The target is the copper chaperone PCu(A)C from unclassified Ignavibacteria.

Target sequence: MFYFLSILFFFFQTNGKISVENQWIRNAGKGMNTAFFAEVKNNSSKTDTLYKVASPLARLVQVHETFEENGMMGMREAGKLEIKHDETLQLKPRSFHVMLIGLKKDLKEGQIGEVTLFFKHAGAIKVKAKVKNMIR

Starting nanobody, numbered sequentially rather than by an antibody scheme: QVQLVESGGGLVQPGGSLRLSCAASGRDFSNYFINWVRQPPGKGLEWVSGIIIILDITTYADSVEGRFTIIRDNDKKMVYLQMTSLKTEDTAVYYCARTDILSSEFDYEGQGTQVTVSS

The two are predicted to dock like this:
Amino acid sequence: MFYFLSILFFFFQTNGKISVENQWIRNAGKGMNTAFFAEVKNNSSKTDTLYKVASPLARLVQVHETFEENGMMGMREAGKLEIKHDETLQLKPRSFHVMLIGLKKDLKEGQIGEVTLFFKHAGAIKVKAKVKNMIR
Amino acid sequence: QVQLVESGGGLVQPGGSLRLSCAASGRDFSNYFINWVRQPPGKGLEWVSGIIIILDITTYADSVEGRFTIIRDNDKKMVYLQMTSLKTEDTAVYYCARTDILSSEFDYEGQGTQVTVSS
């Protein structure tokens, strides 16, 4: 039994230039779609670019922008995302996020999923994220 | 606030075909994550197929892949489920439902359409 739930759900992944914090994946069933969320900080002295994402969890993995209009959710592929020095890119609901399309297995609350973020300068960063039920 | 209404169910023999319809009303149809879900007799909801309309990306449950095809008609605000090679285990009430990236729960308002596959 873990006594520090906030600590247990918090994984730091870094390669000295990029740090990824507060990452999580919403639970979903096999074949369905879900998303990976995180905070991505550029600790280096120059602008970097998140240009690719990958994961063994899904058939297609892309960076998307999610927006809300008239109480309805929409989304579109975001392409490349620049992160200036000392800037934090927020991958969060109703903003940018990593879409996991066509899950290869059920993702149940409490499980750990793996996502790789590819940066122009920092290279590939493999992160582990806790699967959560966003509603509670 | 989209309304999704499904129709087109019926009685068919094993190996037969059927096309279900999902009508969306009054909203920006292209922004939706539309799913077909089914409830077999005495069982809970089972996800069947989905489409991310704006991306034209379809996904299928293993049990129906190769037999079912989800089709969209943006002009008519319709999503169809073309079912072929039907099996008795496909017998269920079928619902057309929304999902989004914040919830894994299916959002459906219709009463469903009954598909019965029986000799």

All structures and binding outcomes here are computed predictions, not measurements.

## Step 1: Positions 31, 32, 54 and 105

Would the binder mutations N31→D, Y32→F, I54→L and E105→G strengthen its grip on the target?

Result: No, they weaken the predicted grip. In the starting design, N31 rests against target G74 and Y32 against target M72, while I54 grazes target M75 and E105 has no steady partner. The variant cannot be placed reliably, so its contacts offer no explanation. The starting design remains the template, the best design so far, on which each step builds.

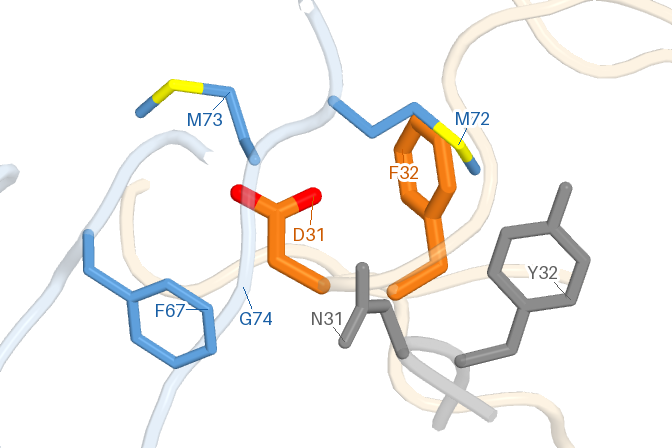
Y32→F and N31→D near target M72 and G74, with old side chains gray, new ones orange and target residues blue. Throughout, dashed lines are the polar contacts of just the one model drawn; only those that persist from model to model count as bonds in the text.

## Step 2: Positions 31 and 106

Is N31→D with F106→L an upgrade over the template?

Result: No, it is a predicted downgrade. The template sets N31 against target G74 and F106 against target M32, but the variant finds no dependable binding position. Both steps so far introduce D31, hinting that a negative charge is unwelcome there, though neither isolates it.

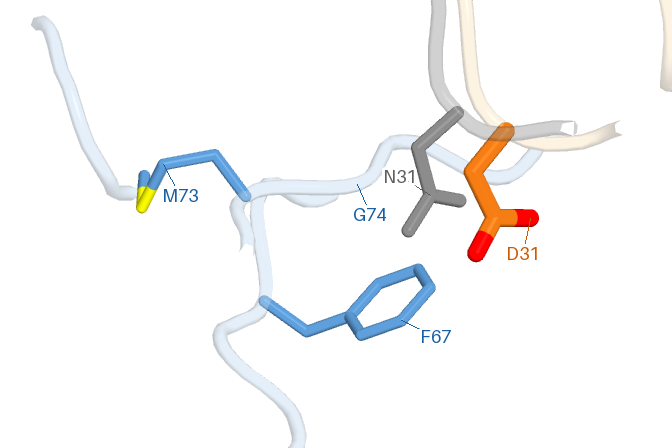
N31→D beside target F67, M73 and G74.

## Step 3: Positions 31 and 56

Do N31→F and D56→N undermine what the template already does well?

Result: No, they build on it, with a large predicted gain, and both enter the template. Where N31 meets only target G74, F31 spreads across target T66, M73, G74 and M75. Binder R27 and D28 gain hydrogen bonds to the target backbone, although Y32 and S103 give up contacts. Position 56 has no steady partner before or after, so the broad, nonpolar ring at 31 is the likelier cause, though it is not tested alone.

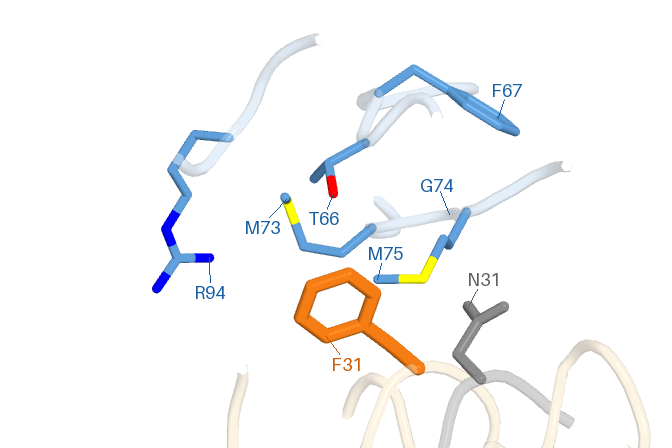
N31→F among target T66, M73, G74 and M75.

## Step 4: Position 106

Would F106→L alone strengthen the binder's grip?

Result: Yes, it strengthens predicted binding and joins the template. Leucine lies against target M32, just as phenylalanine does. Elsewhere, I52 gains contact with target N33 and F31 loses target M75. The smaller side chain may fit the methionine more comfortably, though the contacts do not settle this.

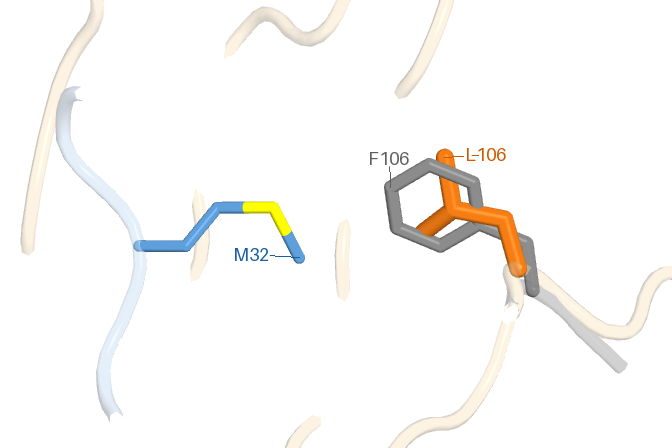
F106→L next to target M32.

## Step 5: Positions 30 and 103

Is S30→R with S103→G an upgrade for binding?

Result: No, it is a steep predicted downgrade. Unlike the unengaged S30, R30 forms a salt bridge with target E69. Position 103 trades a faint touch on target R26 for a hydrogen bond between its backbone and that of target N33. The binder also shifts: D28 loses its hydrogen bond to target M73, and F31 leaves target T66 for target F67 and M72. Attractive new contacts evidently do not guarantee a better overall fit.

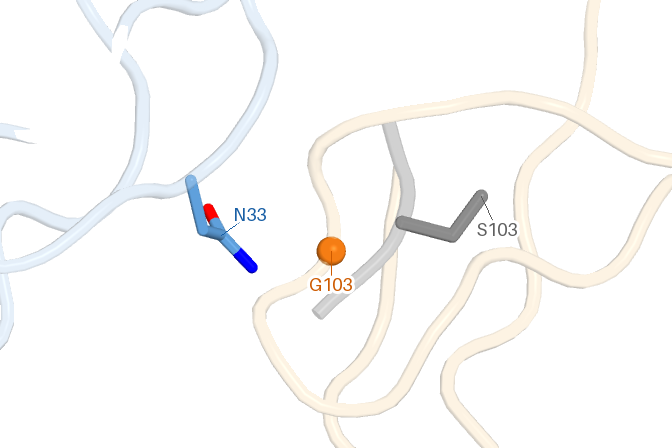
S103→G near target N33, with the old binder laid onto the new pose.

## Step 6: Positions 30, 33, 59 and 103

Do S30→R, F33→Y, T59→V and S103→G together undermine the template?

Result: No, they improve predicted binding, and all four are carried forward. The binder shifts again, and R30 again pairs with target E69, while G103 makes only light contact. The ring at 33 leaves target M75 and M99, lies against target M32 and N33, and hydrogen-bonds to the backbone of target G31. That backbone is T59's former partner, and V59 instead meets target R59, I101 and G102.

Compared with step 5, the additions are Y33 and V59, so this pair turns a loss into a gain, plausibly by suiting the shifted position.

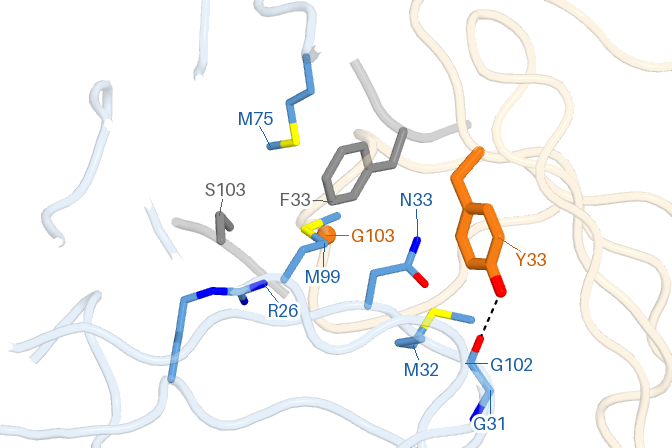
F33→Y and S103→G with target R26, G31, M32 and N33.

## Step 7: Positions 32, 57, 103 and 105

Would Y32→I, I57→F, G103→E and E105→I tighten the grip?

Result: No, the modelled grip is far weaker. In the template, I57 nestles against target L60 and I101, while the other three only brush the target. Larger side chains at 57 or 103 might crowd the interface, but without a trustworthy complex that remains a guess.

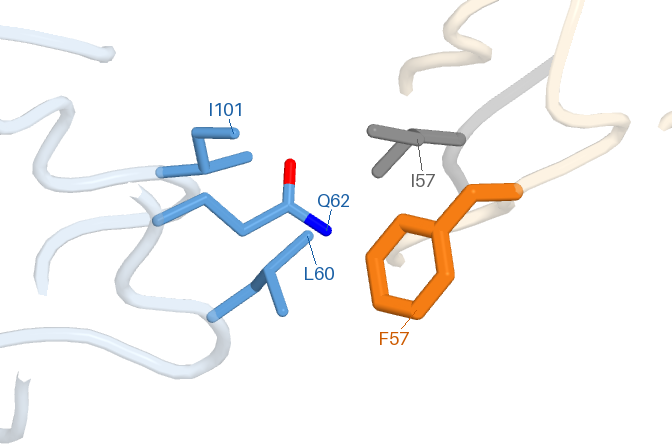
I57→F near target L60, Q62 and I101.

## Step 8: Positions 33, 59, 99 and 102

Is the combination Y33→N, V59→W, T99→S and L102→T an upgrade?

Result: No, it is a large computed downgrade. Position 33 loses its hold on target G31, M32 and N33, although W59 picks up the hydrogen bond to target G31. S99 loses a faint touch on target M32. T102 still hydrogen-bonds to target R26 but lacks leucine's packing against target N33, T34, M75 and M99. The lost packing probably outweighs the gains, which include a salt bridge from D100 to target R26.

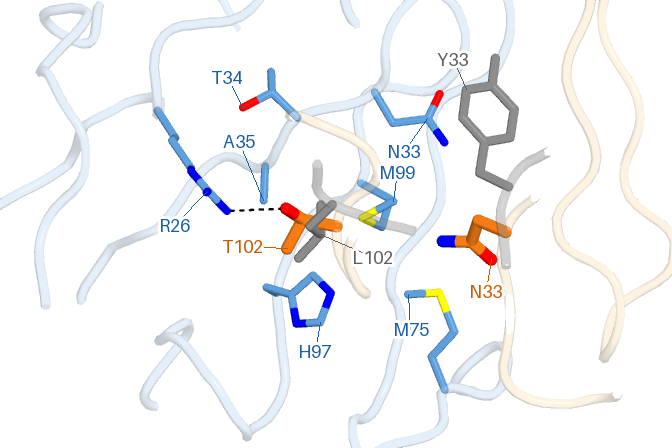
L102→T and Y33→N among target R26, N33, T34, M75 and M99.

## Step 9: Position 102

Does L102→W undermine what the template does well?

Result: Yes, it undermines predicted binding. Tryptophan keeps the backbone hydrogen bond to target R26 and the contact with target M75, but exchanges target N33, T34 and M99 for neighbours including target A35, F37 and H97. Binder S104 also lets go of target A28 and G29, suggesting that the bulky ring displaces its own loop.

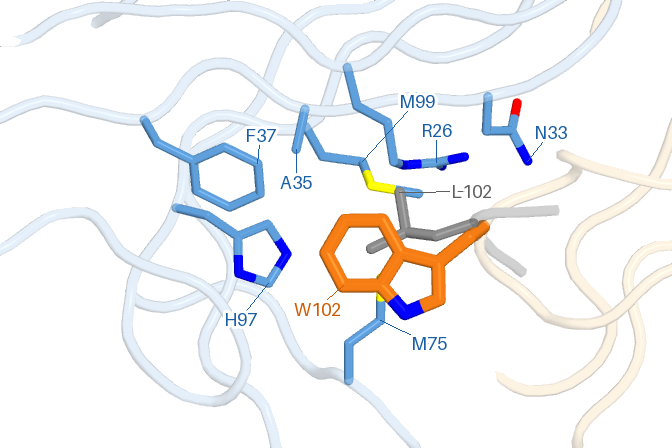
L102→W among target R26, A35, F37, M75 and H97.

## Step 10: Positions 30, 31, 33 and 52

Would R30→D, F31→D, Y33→F and I52→V strengthen binding?

Result: No, predicted binding falls sharply, and no reliable placement emerges. The template's contacts suggest why: D30 would face the like charge of target E69, D31 lacks the ring that covers target F67 and M72, and F33 lacks the hydroxyl for target G31. V52 also offers less reach toward target I101. Their shares of the loss cannot be separated.

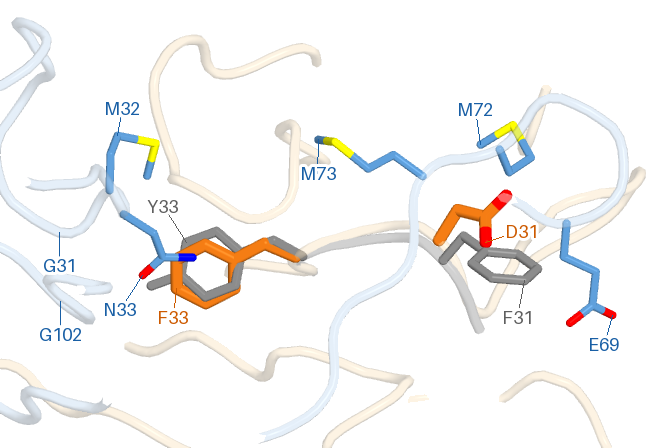
F31→D and Y33→F near target G31, M32, E69 and M72, with the variant laid onto the earlier design's pose.

## Step 11: Position 55

Is L55→K an upgrade over the template?

Result: No, it is a major predicted downgrade. L55 only skims target H64, M75 and R76, and K55 makes no steady contact. Yet R30 loses its salt bridge, I54 loses target F67 and L102 loses target M75. A positive charge near target R76 may unsettle the wider interface, so light contact does not make a position free to change.

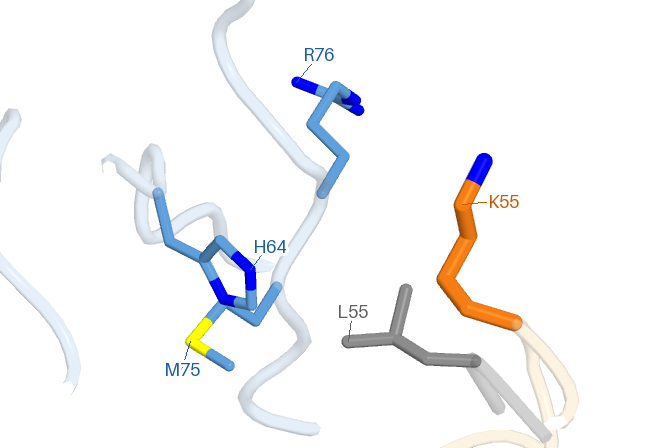
L55→K beside target H64, M75 and R76.

## Step 12: Positions 28 and 31

Do D28→W and F31→I undermine the template's hold?

Result: Yes, they are predicted to undermine it severely. W28 touches target M72 as D28 does, but I31 retains only target M73 from the broad patch under F31. The R30 salt bridge disappears too. Isoleucine is nonpolar, so position 31 seems to need the reach and flat face of a ring as well, although W28 may share the blame.

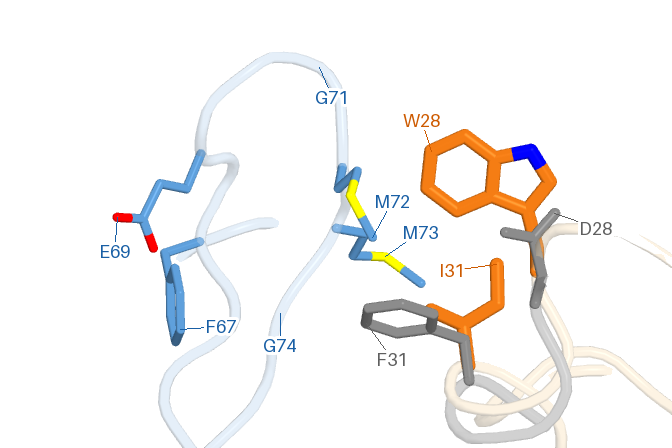
F31→I and D28→W with target F67, E69, M72, M73 and G74.

## Step 13: Positions 33, 35, 52 and 59

Would Y33→R, N35→Y, I52→M and V59→P give a firmer grip?

Result: No, the expected grip is much weaker. In the template, Y33 and, lightly, N35 meet target G31 and M32, while I52 and V59 meet target I101. The variant's placement is too uncertain to explain the loss, though tyrosine adds bulk and proline can disrupt a strand.

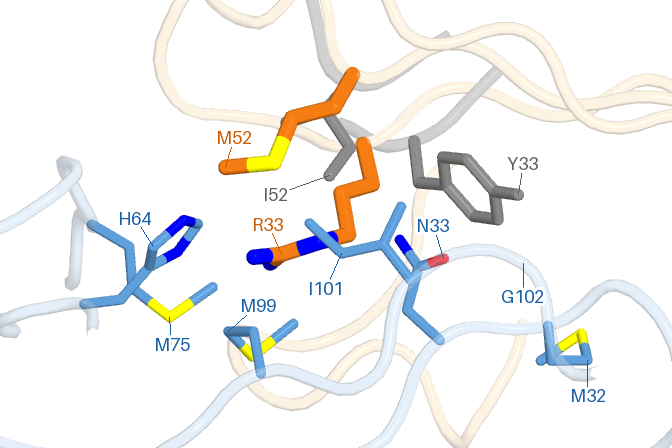
Y33→R and I52→M near target M32, N33, M99 and I101.

## Step 14: Position 33

Is Y33→F on its own an upgrade?

Result: No, it is a large predicted downgrade. The ring still rests on target M32 and N33, but the hydrogen bond to target G31 is gone, and S104 releases target A28 and G29. This mutation removes only a hydroxyl, which therefore appears to anchor the binder on this target loop.

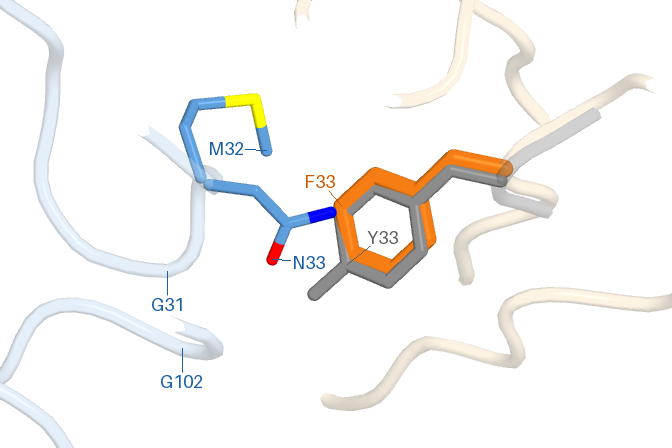
Y33→F beside target G31, M32 and N33.

## Step 15: Positions 31 and 33

Do F31→N and Y33→S undermine the template?

Result: Yes, computed binding suffers greatly. N31 keeps only target M73. S33 hydrogen-bonds to target N33 but gives up tyrosine's packing and its bond to target G31. R30, I54 and I57 also lose partners. Small polar side chains apparently cannot replace these rings, despite some new contacts elsewhere.

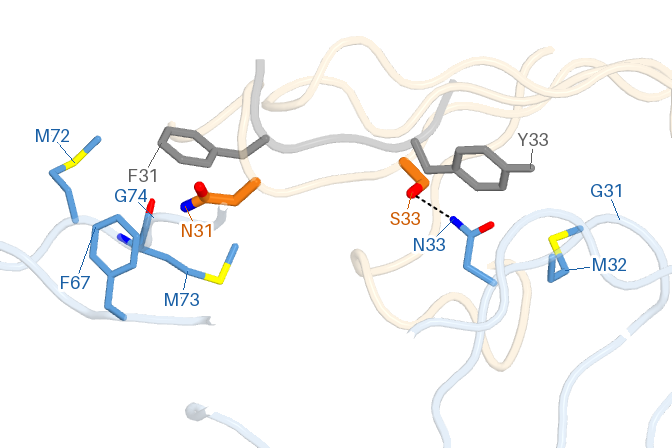
F31→N and Y33→S with target G31, N33, F67 and M73.

## Step 16: Position 54

Would I54→W strengthen how the binder grips the target?

Result: No, it greatly weakens the modelled grip. I54 sits against target F67, whereas W54 lies on target G74 and M75 and hydrogen-bonds to the latter's backbone. Meanwhile, S104 loses its backbone bond to target G29. The abandoned contacts seem to matter more than the new ones.

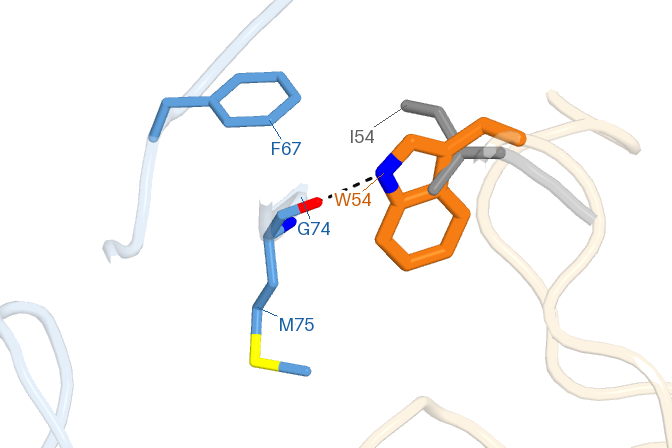
I54→W near target F67, G74 and M75.

## Step 17: Positions 35, 101, 104 and 106

Is the set N35→D, I101→V, S104→Y and L106→Y an upgrade?

Result: No, it is a severe predicted downgrade, with no convincing bound arrangement. In the template, binder I101 holds target N33 and M75, S104 fits against target A28 and G29, L106 meets target M32, and N35 brushes the same loop. The tyrosines may be too large here, but no mutation is isolated.

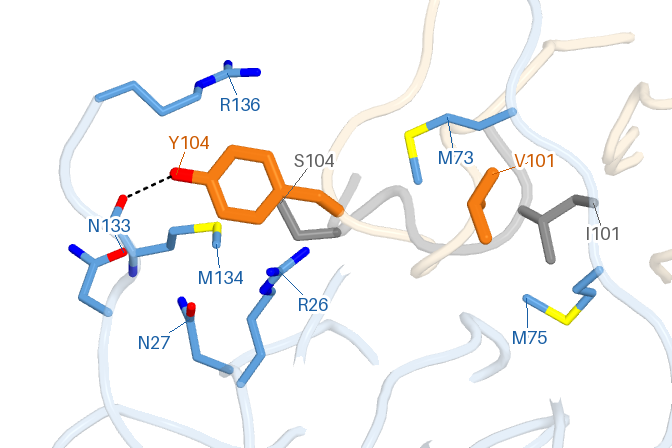
S104→Y and I101→V with target R26, N27, M73 and M75.

## What the target wants

The best design is the template from step 6, predicted to bind far better than the start. It carries S30→R, N31→F, F33→Y, D56→N, T59→V, S103→G and F106→L.

Final sequence: QVQLVESGGGLVQPGGSLRLSCAASGRDFRFYYINWVRQPPGKGLEWVSGIIIILNITVYADSVEGRFTIIRDNDKKMVYLQMTSLKTEDTAVYYCARTDILGSELDYEGQGTQVTVSS

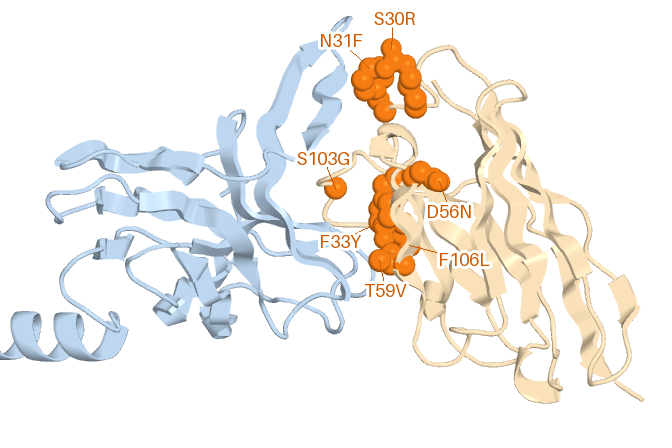
The final complex, with the target pale blue, the binder pale orange and side chains that differ from the start as orange spheres.

The predictions favor two aromatic anchors: phenylalanine at 31, spread over target F67, E69 and M72 to G74, and tyrosine at 33, whose hydroxyl reaches the backbone of target G31. Arginine at 30 pairs with target E69, but it and G103 are favored only in company with Y33 and V59.

Around these anchors, the models prefer moderately sized aliphatic side chains: I54 on target F67, L102 on target M75 and M99, L106 on target M32, and I52, I57 and V59 around target I101. Backbone hydrogen bonds from binder I101, L102 and S104 fasten their loop to target N33, R26 and G29.

The predictions argue against tryptophan at 54 or 102, lysine at 55 and losing the hydroxyl at 33. With less certainty, since these mutations never come alone, they also disfavor acidic or smaller side chains at 31. An added hydrogen bond or salt bridge is no assurance of better predicted binding when it costs the surrounding fit.